The site on this target, a probable bacterial nicotinate-nucleotide adenylyltransferase, poses a problem of mixed chemistry. Aromatic rings, prolines and exposed backbone lie alongside charged side chains, so a binder has to cover greasy surface without stranding the polar groups next to it.

Target sequence: MSVVGLLGGTFNPVHNGHLQLAEGALIEGGLDSIMFIPAAHPPHKGEFNIIAVQHRLRMLQLAVSGYEYYHVSTLELDRSHPSYTIHTLNTLRDITEIDTVYHFIIGGDAFLEIETWFHWQEVIHTTNFMLAHRSGHAHDDVEFLLVRNGFAPLDDDQKIWKHHQYGNVVRFLICQIDDISSSDIRKLRSSKKPWNHLVPNSVGRYIVNNSLYC

The starting design, a 68-residue helical minibinder: QLLSPERILALIDRFEAEAGSDETREFLRELRRSYLEARASGDDPDRADEAVHMLLSAYAMYRAMDRI

Predicted starting complex, target first:
């Protein structure tokens, strides 16, 4: 049986916070590997300032280089429109071995919005989650959401919750992740303020060499 | 599994209030206008609900992923 963590993102750019989250999930979840899944494009350009996916893919490949258990998937790159949760999970189940178990790694703040997601009831009943803690969100709000959706704690520390009917799990990650965001890095670089320490060296060189985010 | 029209409109209103640029606020205003027009036409209101709900869900996910 293989246990794989799925870390979806814009990776615009990939940064040290993404790598910290991946390592925390790998260790705390007892995962065999992490699959990084870059998004193709947003439904609207807006404040995202998203660059061509080929650049984001290359930077991600550079960032995970040398990590035996980190892989990059191009699953989302051929989609005509973004659809991350249910479509990605169904596709992975269709193309992988029966013995593979997936855990979807997301922020606790994103999970608090799950009841607004397209097909959210199917998602919450069929998907394992690992929740990153981010500043500004109360653990108690997530626990309340879990209780009202049929989950109960499995362990005394209440880090692992299981659905009483479907058996899928939600895990709270303990790992500390620096408060880094792709949008902050883009703002720092465009404002000519220091940013390079927030990304792997190879990613930083790629950004400079290709004049990205100026 | 679809949000009600009332909740769809409330979500658009919330995202407009939270938007970080005038371009995004205009996008959300146009989305609201197009949604209400599609529902008023009456041909397939459930398809209009589905399409807008999918778009809002994708927008929300992009926003959340970009904050990581």
């Amino acid at each position: 049986m293989s246990v794989v963590g799925l870390l979806g993102g814009t990776f615009n750019p990939v940064h040290n916070g993404h790598l910290q989250l991946a390592e925390g999930a790998l260790i705390e979840g007892g995962l065999d590997s992490i699959m990084f899944i870059p998004a193709a494009h947003p439904p609207h350009k807006g404040e995202f300032n998203i660059i061509a996916v080929q650049h984001r893919l290359r930077m991600l490949q550079l960032a995970v280089s040398g990590y035996e258990y980190y892989h990059v998937s191009t699953l989302e790159l051929d989609r005509s429109h973004p659809s991350y949760t249910i479509h990605t999970l169904n596709t992975l189940r269709d193309i992988t071995e029966i013995d593979t178990v997936y855990h979807f790694i997301i922020g606790g703040d994103a999970f608090l919005e799950i009841e607004t997601w397209f097909h959210w009831q199917e998602v919450i009943h069929t998907t394992n989650f690992m929740l990153a803690h981010r500043s500004g969100h109360a653990h108690d709000d997530v626990e309340f959401l879990l209780v009202r959706n049929g989950f109960a704690p499995l362990d005394d520390d209440q880090k692992i919750w299981k659905h009483h009917q479907y058996g899928n799990v939600v895990r709270f990650l303990i790992c500390q992740i620096d408060d880094i965001s792709s949008s902050d890095i883009r703002k720092l670089r465009s404002s000519k303020k220091p940013w390079n320490h927030l990304v792997p060296n190879s990613v930083g060189r790629y950004i400079v060499n290709n004049s990205l985010y100026c | 599994q679809l949000l009600s029209p009332e909740r769809i409109l409330a979500l658009i209103d919330r995202f407009e209030a939270e938007a970080g640029s005038d371009e995004t606020r205009e996008f959300l205003r146009e989305l609201r206008r197009s949604y209400l027009e599609a529902r008023a036409s009456g041909d397939d209101p459930d398809r209009a609900d589905e399409a807008v709900h999918m778009l809002l869900s994708a927008y929300a996910m992009y926003r959340a992923m970009d904050r990581i």

Every structure and outcome here was predicted by computer, and none was measured. Changes always refer to the binder, and each variant was compared with the incumbent, the best design up to that point.

## Variant 1: L3A + E23L + S57N

L3, near the binder's N-terminus, rested on target T116, and E23 in helix 2 on target H44. S57 in helix 3 touched the target's W117 and F118 and hydrogen-bonded to the F118 backbone. The variant ranked far worse. No reliable pose emerged, so the loss could not be traced to one change.

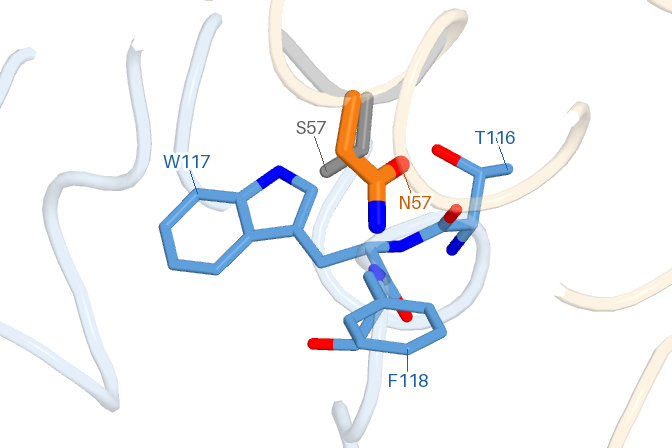
S57N overlaid on the earlier pose near target T116, W117 and F118, with the old side chain gray, the new one orange and target residues blue. Each close-up shows one of several predicted models, with close polar atoms joined by dashes; the description keeps to bonds found in a majority of the models.

## Variant 2: M54E

M54 in helix 3 lay against target F118. With glutamate there, the design ranked about the same. E54 kept that contact, reached target P82 and hydrogen-bonded to H87, while binder Q1 lost its bond to target H119. The gains and losses may have cancelled.

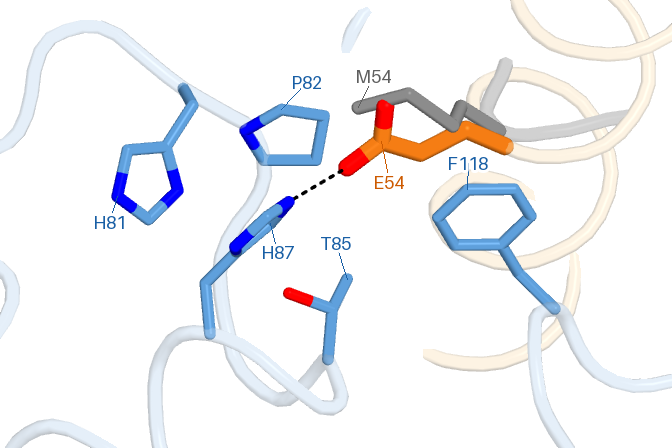
M54E with target P82, H87 and F118.

## Variant 3: R14K + A19K + D66T

R14 in helix 1 formed a salt bridge with target E113, and loop residue A19 grazed target E47. D66 in helix 3 paired with the target's R186, hydrogen-bonded to T10 and touched F48. This was a much poorer predicted binder, with no dependable pose. Disturbing both salt bridges at once was a plausible cause.

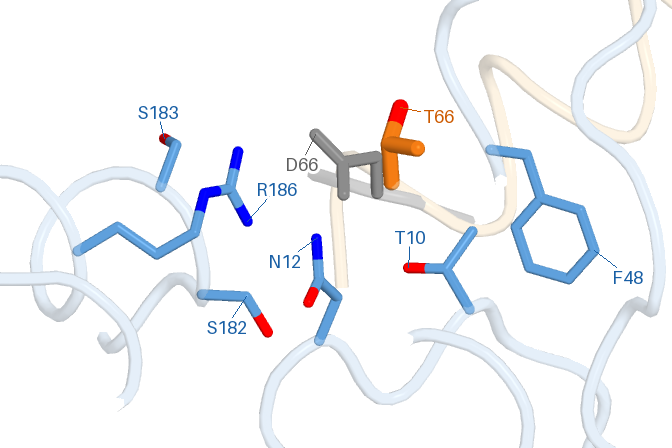
D66T with target T10, F48 and R186.

## Variant 4: A19S + F27V + A58Q

A19 skimmed target E47, F27 in helix 2 leaned on target H44, and A58 in helix 3 brushed target P43 and P82. The combination was computed to be highly unfavorable. The model could not place it confidently, leaving lost ring packing and crowding at position 58 as guesses.

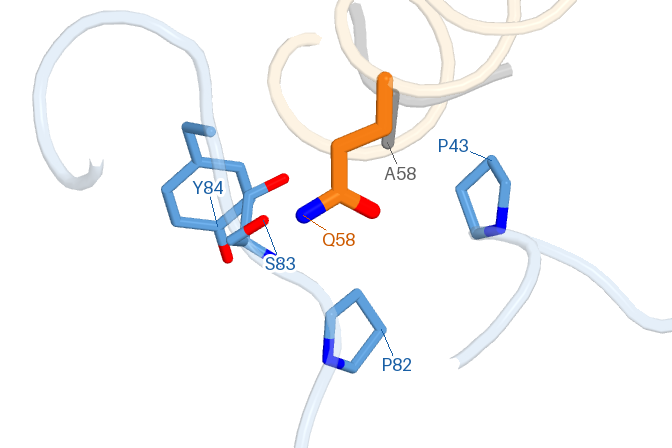
A58Q with target P43, P82 and Y84.

## Variant 5: M65Y

M65, late in helix 3, contacted the target's G8, G9 and Y84. The tyrosine version was predicted to bind more tightly and became the incumbent. Y65 stayed on the glycines and traded Y84 for A39. Glycines leave backbone exposed, and a flat ring probably covered it well enough to outweigh the loss of binder Q1's contact with target H119 and D66's bond to target T10.

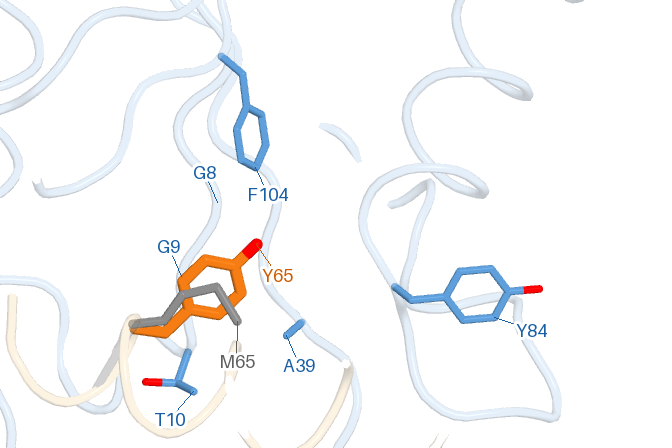
M65Y with target G8, G9, A39 and Y84.

## Variant 6: S57G

S57 still sat against target W117 and F118, bonded to the latter's backbone. Removing its side chain gave a poorer predicted binder. G57 made only glancing contact, the hydrogen bond vanished, and binder L2, L3 and H53 lost packing nearby. The hydroxyl likely anchored this region, though glycine can also loosen a helix.

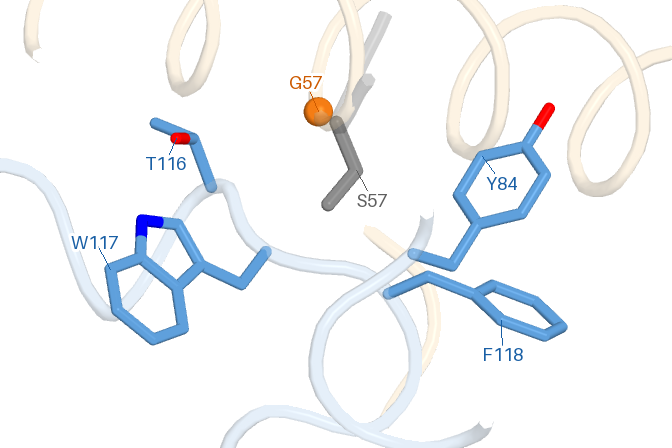
S57G with target T116, W117 and F118.

## Variant 7: Y62W

Y62 in helix 3 nestled among the target's T10, A39, H41, P42, P43 and F48, hydrogen-bonding to the H41 backbone. Tryptophan left the ranking essentially unchanged, so the incumbent stayed. The larger ring added target A40 and I50 but gave up the hydrogen bond, apparently an even exchange.

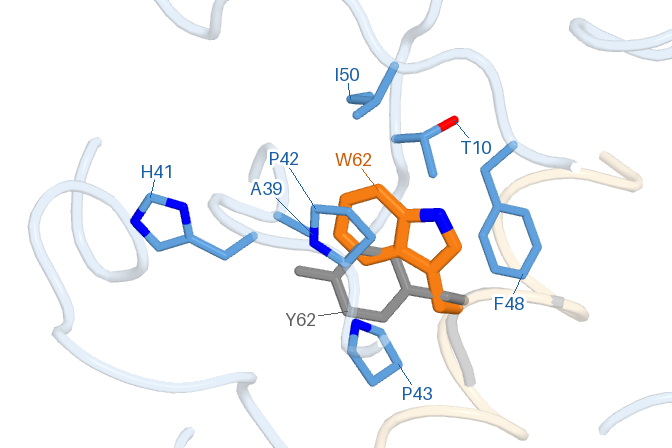
Y62W with target H41, P42, F48 and I50.

## Variant 8: T24I + E50R + A58S

T24 in helix 2 touched target H44 and E47 and hydrogen-bonded to E47. In helix 3, E50 lay on target F118, and A58 barely reached target P43, P82 and S83. The variant was predicted to bind more weakly. I24 and R50 kept their packing, and S58 bonded to the target's S83 backbone. Losing the threonine's hydrogen bond may have hurt, as may the charge reversal.

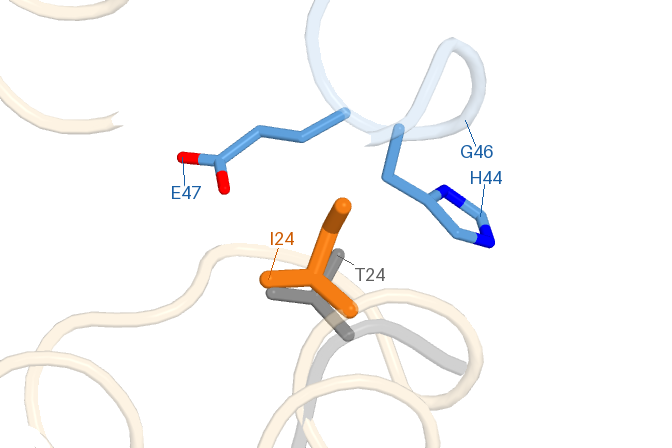
T24I with target H44, G46 and E47.

## Variant 9: R63Y

R63 in helix 3 rested against target F48. Tyrosine here ranked far worse. With no trustworthy pose, the contacts could not explain why. Arginine's charge or flexibility may have mattered more than its modest packing suggested.

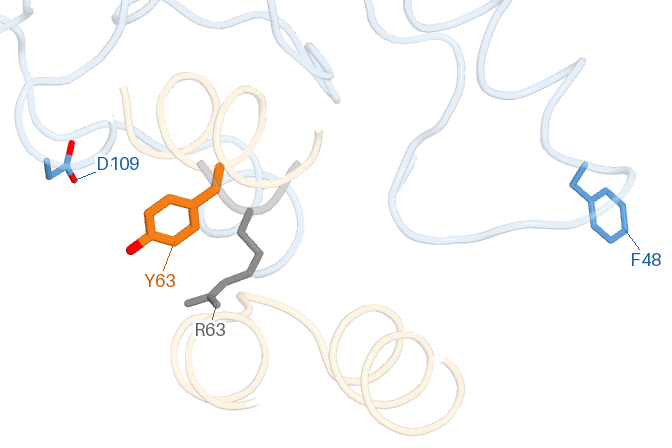
R63Y with target F48 and D109.

## Variant 10: A60F

A60 in helix 3 had no consistent contact with the target. Phenylalanine was computed to be favorable and was carried forward. F60 reached the target's A110, E113 and W117, probably filling space that alanine had left empty. The gain came despite binder L3 leaving target T116 and R67 losing a salt bridge to target D109.

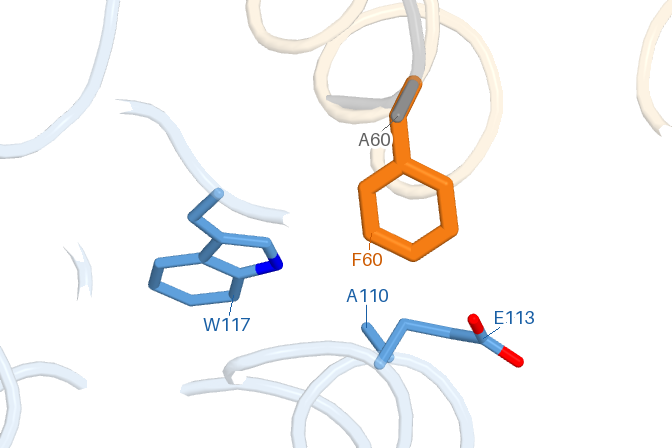
A60F with target A110, E113 and W117.

## Variant 11: F27E + M61Y + R63K

F27 touched target P43 and H44, M61 in helix 3 met target I106 and W117, and R63 lay on target F48. The variant was predicted to bind far more weakly. E27 bonded to H44 but lost P43, and K63 had no steady partner. Y61 left I106 and W117, hydrogen-bonding instead to target E76 and T88. Its hydroxyl may have drawn it away from a nonpolar seat, but any of the changes could have contributed.

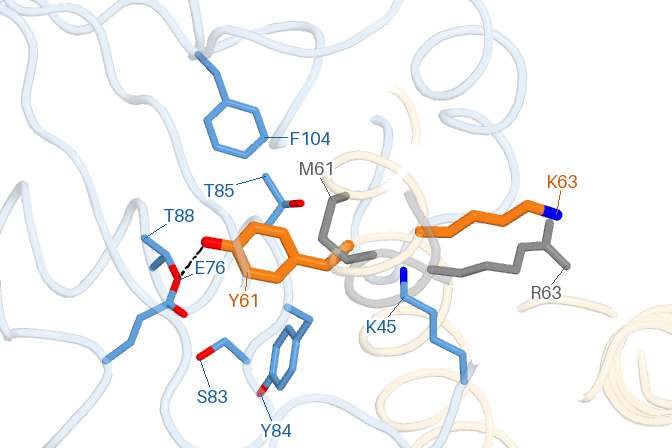
M61Y and R63K with target E76, Y84, T88 and F104.

## Variant 12: S57T + Y62W + I68L

S57 held target W117 and F118, and Y62 bonded to the target backbone at A40 and H41. The terminal I68 made backbone hydrogen bonds with target H15 and S182. Together the changes gave a better predicted binder, the new incumbent.

T57 preserved serine's hydrogen bond, and W62 reached target I50. L68 lost the S182 bond but settled against target L21 and R134. Since Y62W had been neutral alone, the other changes or their combination likely supplied the gain.

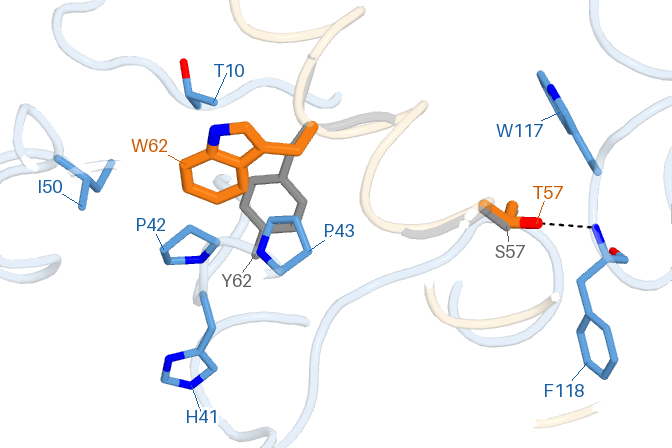
Y62W and S57T with target P42, I50, W117 and F118.

## Variant 13: M61F

M61 now sat among the target's F104, I106 and W117. Phenylalanine made no clear difference to the ranking and was not adopted. F61 kept those neighbors and added target T85, while binder L55 and Y65 lost some packing. Either nonpolar side chain seemed to suit the pocket.

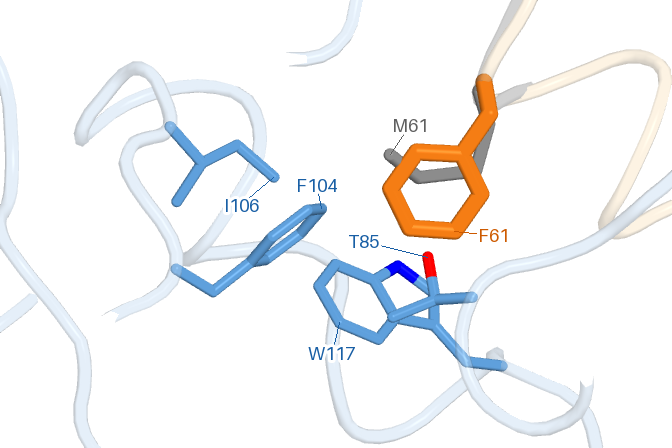
M61F with target T85, F104, I106 and W117.

## Variant 14: L3M + M61F + L68F

L3 only grazed target E115 and T116, and M61 occupied the same nonpolar pocket. L68 touched target L21 and R134, its backbone bonded to target H15. This variant ranked better and took over as incumbent.

M3 packed against T116, and F61 again added T85. F68 extended to the target's G17, H18 and I177 and restored the backbone bond to S182. That fuller fit made F68 a likely contributor, although it was never tested alone.

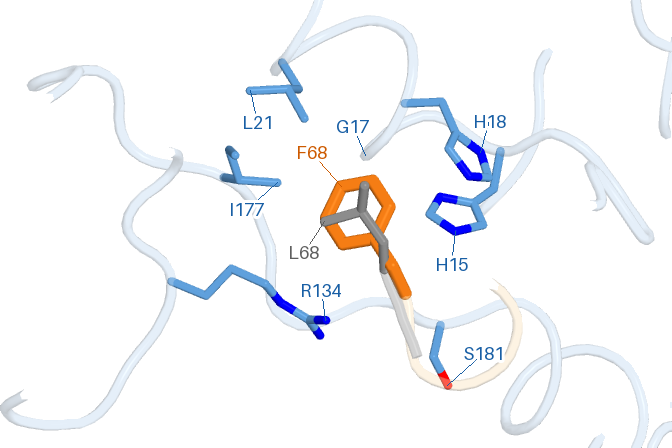
L68F with target H15, H18, L21, R134 and I177.

## Variant 15: W62Y

W62 spanned the target's T10, A39 through P43, F48 and I50, with a bond to the H41 backbone. Returning to tyrosine was computed to be roughly neutral, and tryptophan stayed. Y62 lost I50 but bonded to the backbones of both A40 and H41, again suggesting that hydrogen bonding could substitute for ring area.

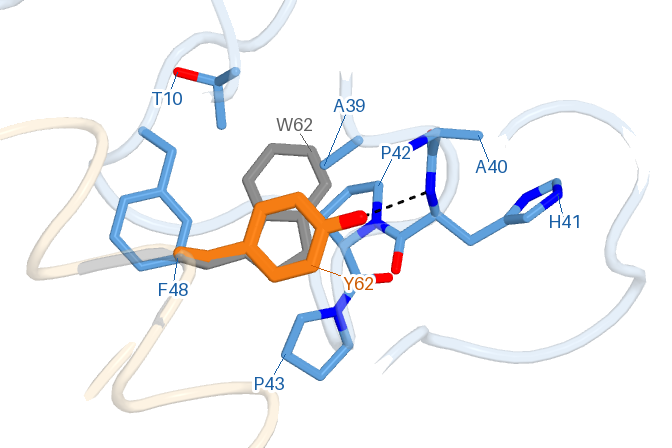
W62Y with target A40, H41, P42 and F48.

## Variant 16: R14K + H53W + F60K

R14 paired with target E113. H53 in helix 3 bonded to the target backbone at T116 and F118 and touched W117 and F118, while F60 covered target A110, E113 and W117. The result was a far poorer predicted binder, lacking a credible pose. All three changes altered the grip on one patch, and their effects could not be separated.

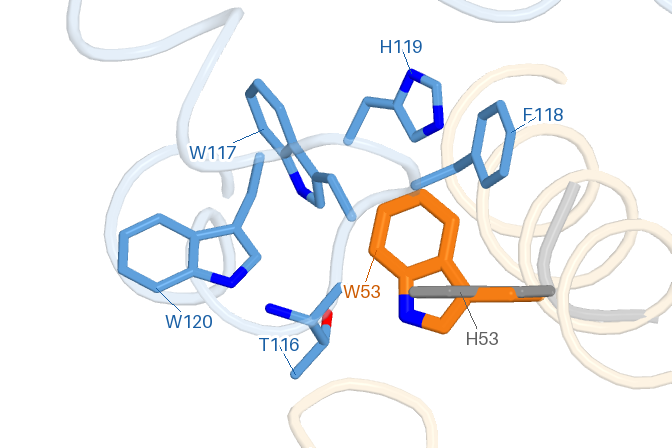
H53W overlaid on the earlier pose near target T116, W117 and F118.

## The overall best design

Variant 14 was the best design and ranked far better than the start. It carried L3M + S57T + A60F + M61F + Y62W + M65Y + I68F, and its interface was predicted with confidence.

Final sequence: QLMSPERILALIDRFEAEAGSDETREFLRELRRSYLEARASGDDPDRADEAVHMLLTAYFFWRAYDRF

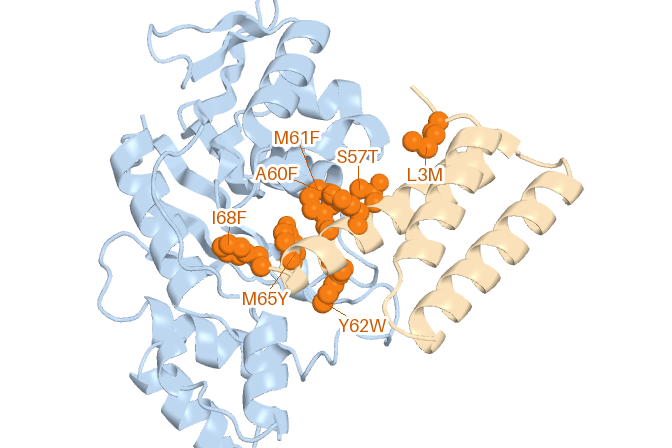
The final complex, with the target pale blue, the binder pale orange and side chains that differ from the start as orange spheres.

## What this target wants

The predictions favor an interface carried by helix 3 and the C-terminus, with rings on the target's nonpolar surfaces. The clearest evidence supports binder Y65 over target G8 and G9, and binder F60 beside target W117. Position 62 accepts tyrosine or tryptophan, and position 61 methionine or phenylalanine. Phenylalanine at 68, near target H18 and L21, has support only in combination.

They also favor keeping the polar anchors: a small hydroxyl side chain at 57 and histidine at 53 for the target backbone around F118, and the salt bridges from binder R14 and D66 to target E113 and R186. Of these, only position 57 was tested alone.

Avoid glycine at 57 and tyrosine at 63, both computed to be unfavorable on their own. Tyrosine at 61, lysine at 14 or 60, and replacements for T24 or F27 deserve caution, though they appeared only alongside other changes.